Editing a helical minibinder against an FmdB zinc ribbon protein

The target was the Regulatory protein FmdB zinc ribbon domain-containing protein from a Pseudobdellovibrionaceae bacterium: MPVVGKSFYAFCKKCDTDRYHTVLALPTDTSAKLQCEVCKAKSTWKKAAPKKATASGPRGAAAKAKANAAAARSAAHTAEFENLAKSLESTPEKAYSMKVAFEKDTKLKHPTFGLGYIRAVQPDKIEVVFQDEVRNLVHNRR

The starting design was a 63-residue minibinder: GLSPAQRREMRHDMGIPMEQMRSLRRFFRRKAADGKHPRKTMRQMRRAMRAEMREFLSIYYGQ

In silico complex, binder last:
């Protein structure tokens, strides 16, 4: 829980990015009044509900479901990577750099992670599908 | 230049680069666990992490 009078890192709608906020008050035990330390905008933060407090519990069925989900995720990732590789086979690659602005559905070459395919673009980050996993990378930093 | 609040914001704005750094470390740890040359792999990791951090700092400090 955030503490009144201390800084709390949260999304600032006015800045459109994550900023430190000063915690002004705690109206309930699940919410807080914040003020952005940069733009001074006030907002209400609510404690995110625990991601399903139906504890997908550690009991046997949950462990089996966890293993099955991990296998399905790995297979889906491999299928996505293979599909992108085929679709973008003839697309020129760009060398990855934090200063370069990348576009959706293009490919990049990272010096460590290798060849990646850009699945989503945001102003300050890209989602890149690599052979082993999807990574968020910095881009468009002048 | 920067106020204390602005310096704190800049450090936290490194959240995505820090995620990249953790991803680099994880990549090399896997490679070292599977590979024949774990010391060489760890040296490669340190070089890669240093280069990425240097580029990020260059953007913020104009170097």
């Amino acid at each position: 829980m955030p503490v009144v009078g201390k800084s709390f890192y949260a999304f600032c709608k006015k800045c459109d990015t994550d900023r430190y906020h000063t915690v002004l008050a705690l109206p309930t035990d699940t919410s807080a009044k914040l003020q952005c330390e940069v733009c001074k905008a006030k907002s209400t933060w609510k404690k995110a509900a625990p991601k399903k407090a139906t504890a997908s519990g550690p009991r046997g069925a949950a462990a089996k479901a966890k293993a099955n989900a991990a296998a399905a995720r790995s297979a889906a990732h491999t299928a996505e990577f293979e599909n992108l590789a085929k679709s973008l086979e003839s697309t020129p690659e760009k060398a990855y750099s934090m200063k370069v602005a990348f576009e959706k559905d293009t490919k990049l070459k990272h010096p460590t992670f290798g060849l990646g395919y850009i699945r989503a673009v945001q102003p300050d980050k890209i989602e890149v599908v690599f052979q082993d996993e999807v990574r968020n990378l910095v881009h468009n930093r002048r | 230049g920067l106020s204390p609040a602005q310096r704190r914001e800049m450090r936290h704005d490194m959240g995505i680069p820090m995620e990249q750094m953790r991803s680099l470390r994880r990549f090399f740890r896997r490679k070292a666990a599977d590979g024949k040359h774990p010391r060489k792999t760890m040296r490669q990791m340190r070089r890669a992490m240093r280069a990425e951090m240097r580029e990020f700092l260059s953007i913020y400090y104009g170097q």

The binder's first helix lay across the target's strand residues Glu133 and Arg135 through Val138, and against a loop bearing Thr112 and Phe113. Its second helix met the target's loop around Met98. Every structure and outcome here was computed, and none was measured. Each variant was built on, and compared with, the best design so far, called the template.

The first variant was Glu19Leu + Phe56Ile. Glu19 had hydrogen-bonded to the target's Asn136, and Phe56 had rested on its Met98. The predicted verdict was reduced binding. The variant could not be placed reliably on the target, so either the missing polar group or the missing ring may have mattered.

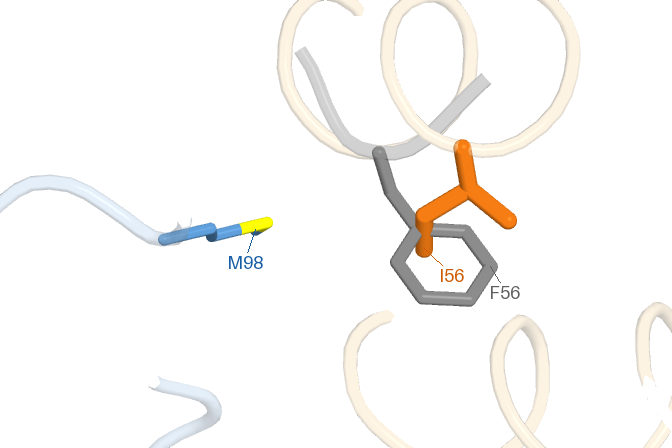
Phe56Ile overlaid on the earlier pose near Met98, with the old side chain gray, the new one orange and target residues blue. Here and below, any dashes link polar atoms that lie close in one sampled model; the description keeps to bonds found in a majority of the models.

In Arg30Lys + Glu55Asp, the original arginine had formed a salt bridge with the target's Glu133, while the glutamate had hydrogen-bonded to its Ser97 and Met98 backbone. Predicted affinity stayed about level. Lys30 kept the bridge and eased a like-charge approach to the target's Arg135. The shorter Asp55 still touched Met98 but lost both bonds, so the bonds were perhaps dispensable, or the effects cancelled.

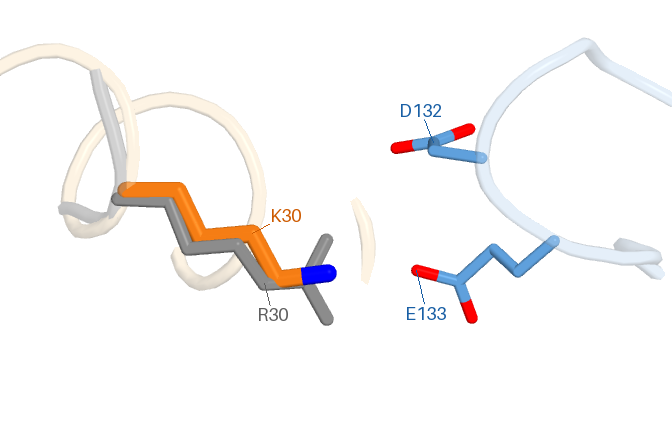
Arg30Lys beside the target's Asp132 and Glu133.

Glu52Lys + Tyr60Ile replaced a glutamate that lay against the target's Met98 and hydrogen-bonded to its His110, plus a tyrosine that grazed its Arg141. This variant showed reduced binding in the prediction, and no dependable pose emerged. The charge reversal was the likelier cause, though it was not tested alone.

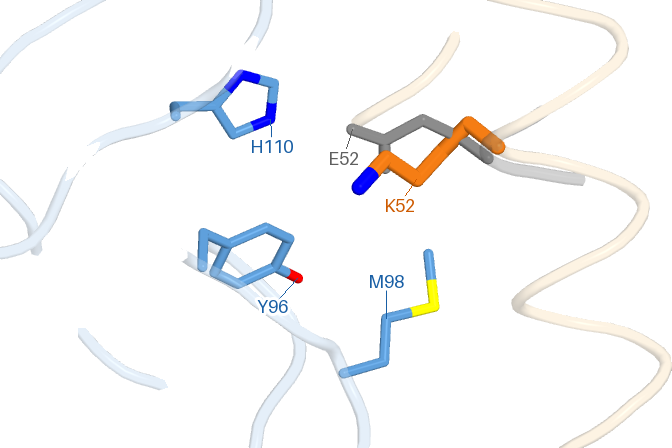
Glu52Lys overlaid on the earlier pose near the target's Tyr96, Met98 and His110.

Next came Pro17Phe + Phe27Tyr. Pro17 had touched the target's Val138, and Phe27 its Thr112 and Phe113. Computed affinity rose sharply, and this became the template. The binder shifted: Phe17 reached Met98, Tyr27 kept the same partners, and the binder's His12 and Asp13 picked up the target's Asp124 and Arg141, respectively. Methionine's flexible, nonpolar side chain suits aromatic rings, and removing a proline may also have relaxed the helix.

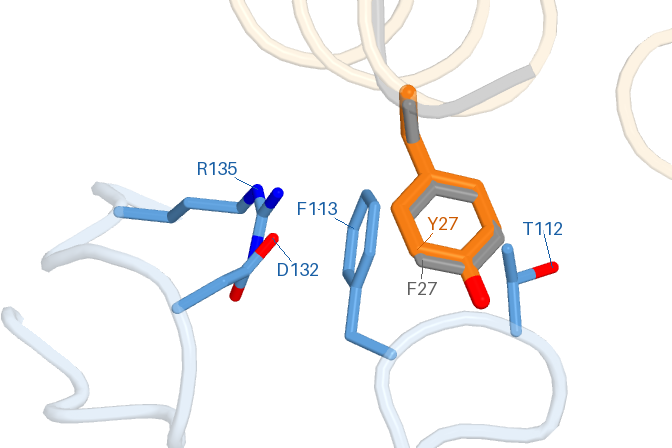
Phe27Tyr beside the target's Thr112, Phe113, Asp132 and Arg135.

Glu9Met + Arg26Asn changed two residues that formed salt bridges, with the target's Arg141 and Glu133, respectively. As modelled, this variant bound about the same. Met9 leaned on Arg141, and Asn26 made no lasting contact. Neither bridge appeared essential, perhaps because exposed charges are nearly as well satisfied by water.

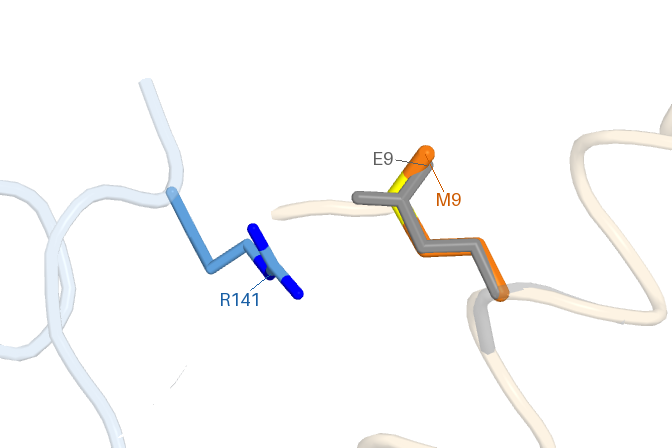
Glu9Met beside the target's Arg141.

Leu24Tyr altered a leucine nestled against the target's Thr112 and Phe113. Introduced into the binder, it compromised predicted affinity. Tyr24 kept both partners and a few contacts appeared elsewhere, but the binder's Gln20 lost its hydrogen bonds to the target's Tyr96 and Val138 backbone. The larger ring probably nudged the helix out of position.

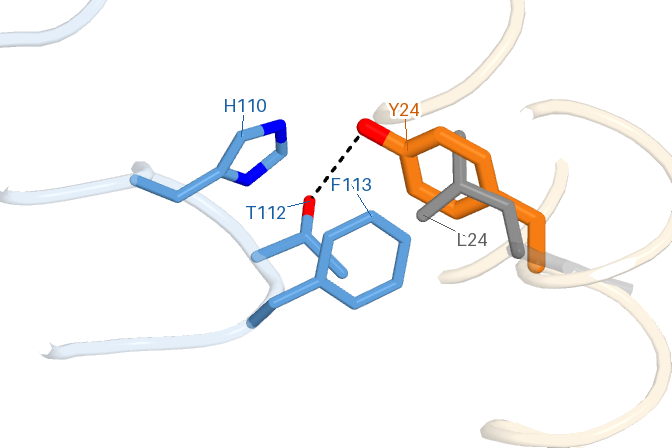
Leu24Tyr beside the target's His110, Thr112 and Phe113.

Ser23Ala removed a hydroxyl that had hydrogen-bonded to the target's Arg135. The computed verdict was essentially unchanged binding, and the template stayed. Ala23 still sat against Arg135, suggesting that a small side chain sufficed without the bond.

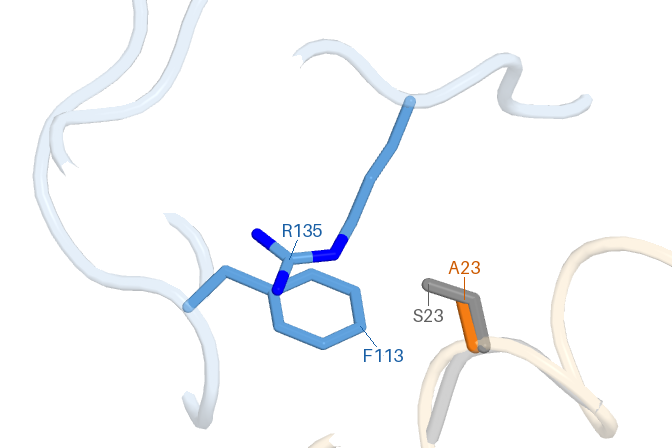
Ser23Ala beside the target's Phe113 and Arg135.

Phe56His + Ser58Asp changed the ring on the target's Met98 and a serine hydrogen-bonded to its Lys99. Predicted affinity declined from the template. His56 stayed on Met98 and Asp58 gained a salt bridge with Lys99, while the binder's Asp13 came near the like-charged target Asp124. A more polar ring on methionine may have cost more than the bridge returned.

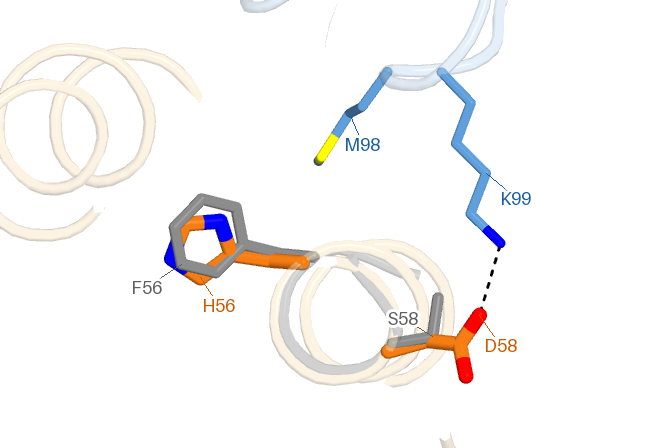
Phe56His + Ser58Asp beside the target's Met98 and Lys99.

Gly15Pro changed a first-helix glycine with no stable target contact. The variant showed improved predicted binding and became the template. Pro15 made no stable contact either, so the interface did not explain the gain. Proline may have restricted the backbone in a useful way.

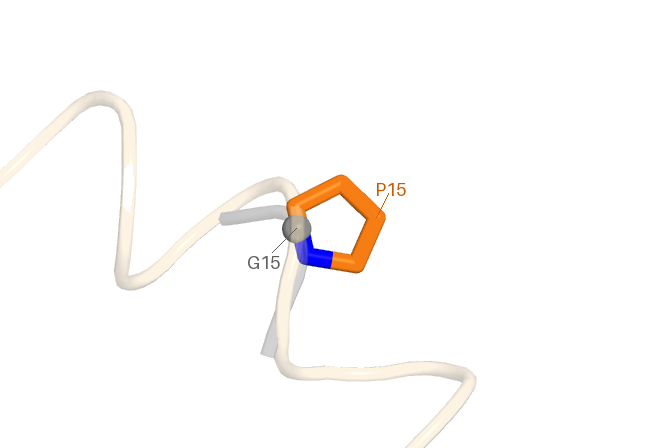
Gly15Pro, with no target residue close enough to draw.

Ser23Ala + Ala32Leu paired the edit at the serine bonded to the target's Arg135 with one away from the interface. Computed affinity went up, and both edits were carried forward. Ala23 rested on Arg135, Leu32 stayed off the target, and the binder's Glu19 regained its hydrogen bond to the target's Asn136. Ser23Ala alone had been neutral, which hinted at Leu32, but the template had changed since then. Both new residues are good helix formers and may have steadied the fold.

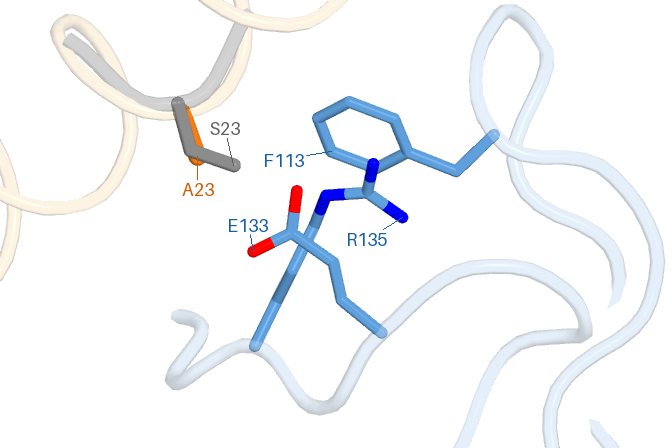
Ser23Ala beside the target's Phe113, Glu133 and Arg135.

Phe17Met + Phe56Tyr replaced both phenylalanines touching the target's Met98. The model had this variant binding worse. Both new residues still reached Met98, so the loss may have reflected a poorer fit, with one ring gone and the other carrying a polar hydroxyl.

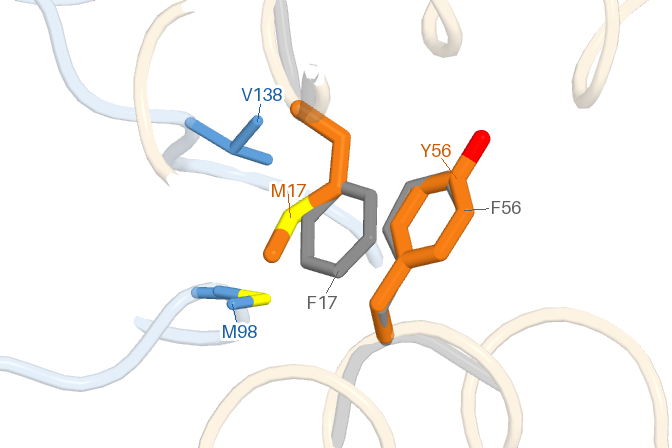
Phe17Met + Phe56Tyr beside the target's Met98 and Val138.

Leu24Phe + Tyr27Ala changed two residues lying on the target's Thr112 and Phe113. Together they severely compromised predicted affinity. Phe24 kept those partners and reached the target's His110, while Ala27 only brushed Phe113 and Arg135. Losing the ring at 27 probably uncovered the loop, and a ring at 24 may again have crowded it.

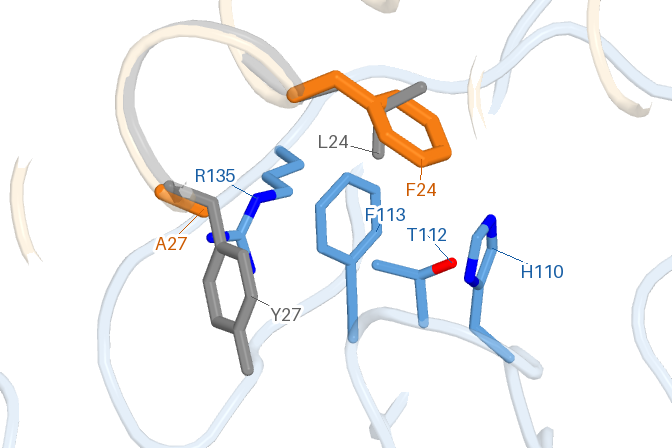
Leu24Phe + Tyr27Ala beside the target's His110, Thr112, Phe113 and Arg135.

In Asp13Asn + Glu52Asp, the original aspartate had formed a salt bridge with the target's Arg141, and the glutamate had bonded to its His110. The predicted verdict was weaker binding. Neutral Asn13 lost the bridge, and Asp52 kept Met98 but apparently fell short of His110. Either loss could have been responsible.

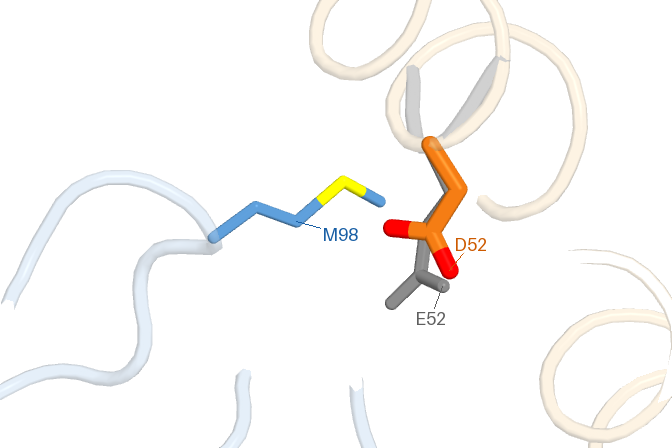
Glu52Asp beside the target's Met98.

Tyr27Phe restored the original ring against the target's Thr112 and Phe113. Predicted affinity hardly departed from the template, which kept its tyrosine. Phe27 made the same contacts, so the hydroxyl seemed unimportant. This pointed to Pro17Phe as the main source of the earlier large gain.

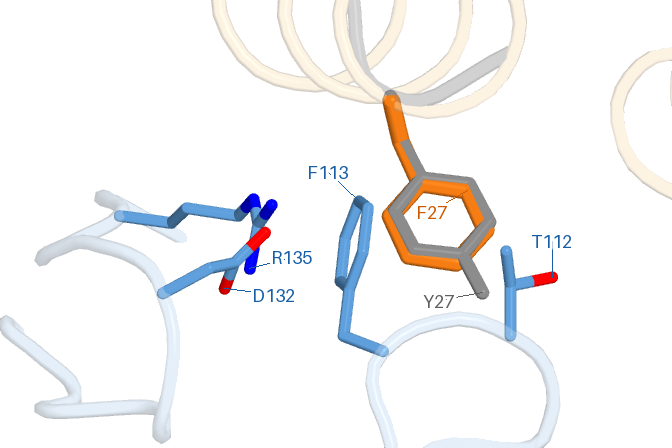
Tyr27Phe beside the target's Thr112, Phe113, Asp132 and Arg135.

Ile16Trp enlarged a residue fitted against the target's Asp124, Lys125 and Val138. The variant showed reduced binding in the model. Trp16 lost Val138, and the binder's Ala23 came away from the target's Arg135. The indole was probably too bulky to sit where isoleucine had.

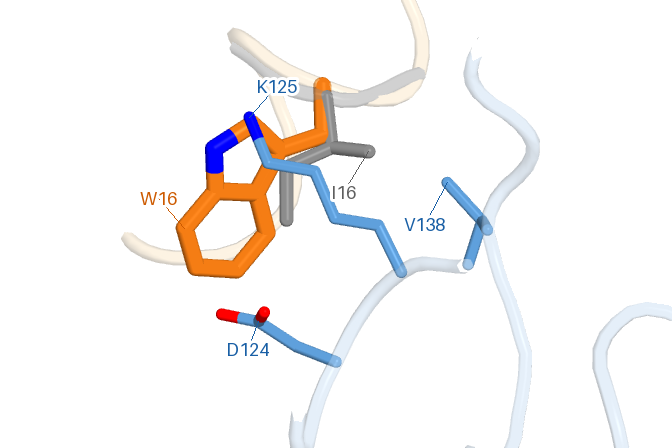
Ile16Trp beside the target's Asp124, Lys125 and Val138.

Met42Arg changed a second-helix residue with no persistent target contact. Computed affinity was roughly flat. Arg42 also stayed clear, so its charge presumably had little to act on.

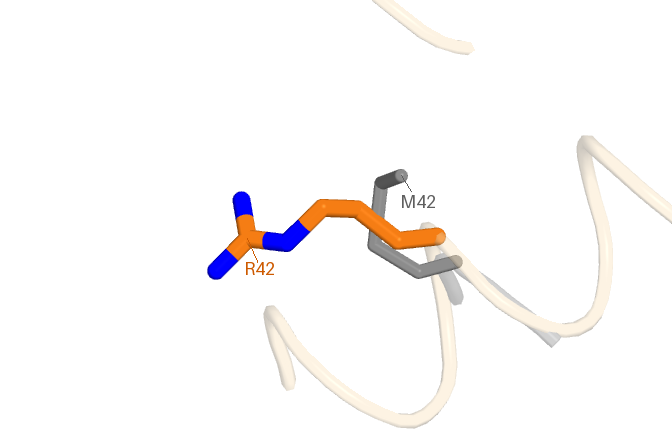
Met42Arg, with no target residue close enough to draw.

Arg26Tyr + Ile59Tyr replaced an arginine bridging to the target's Glu133 and an isoleucine touching its Met98, Lys99 and Arg141. This variant was predicted to bind worse. Tyr26 reached the target's Tyr9, and Tyr59 traded Lys99 for the target's Arg142. The binder's Phe17 and Glu52 both lost Met98, and its Ala23 lost Arg135. Since the bridge at 26 had seemed expendable, added bulk at either position was the likelier problem.

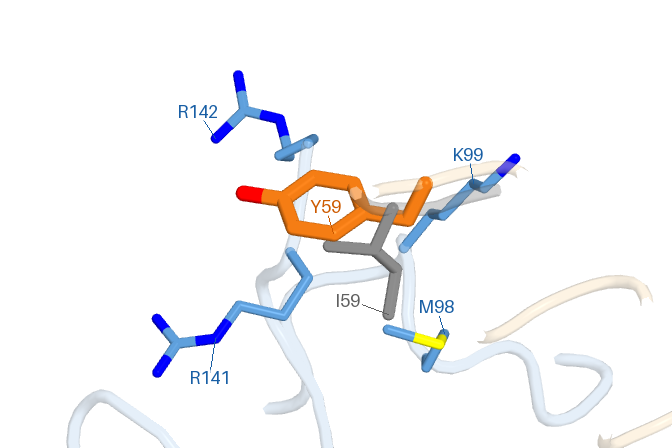
Ile59Tyr beside the target's Met98, Lys99, Arg141 and Arg142.

The best design carried Gly15Pro + Pro17Phe + Ser23Ala + Phe27Tyr + Ala32Leu. It had a confidently modelled interface and was predicted to bind far better than the start: GLSPAQRREMRHDMPIFMEQMRALRRYFRRKLADGKHPRKTMRQMRRAMRAEMREFLSIYYGQ

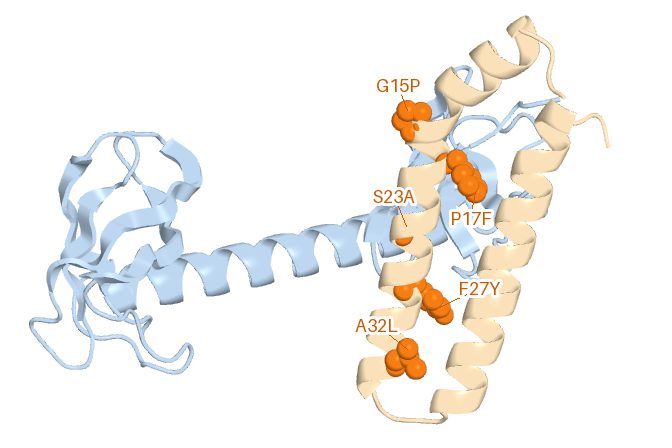
The final complex, with the target pale blue, the binder pale orange and side chains that differ from the start as orange spheres.

The predictions favored covering two patches on this target. Around its Met98, they favored phenylalanine at binder positions 17 and 56 and isoleucine at 59, although the replacements there all came in paired edits. On its Thr112 and Phe113, they favored leucine at 24 and either phenylalanine or tyrosine at 27. Isoleucine at 16 suited the target's Val138, and a small residue at 23 suited its Arg135. Away from the interface, proline at 15 helped, and leucine at 32 may have.

Among polar contacts, the predictions favored keeping the binder's Gln20 bonded to the target's Tyr96 and Val138 backbone and, less certainly, Glu52 to His110, Asp13 to Arg141 and Glu19 to Asn136. Binder positions 9, 26, 30, 42 and 55 tolerated some change. The moves to avoid were large rings at 16 or 24, probably extra bulk at 59, and loss of the ring at 27.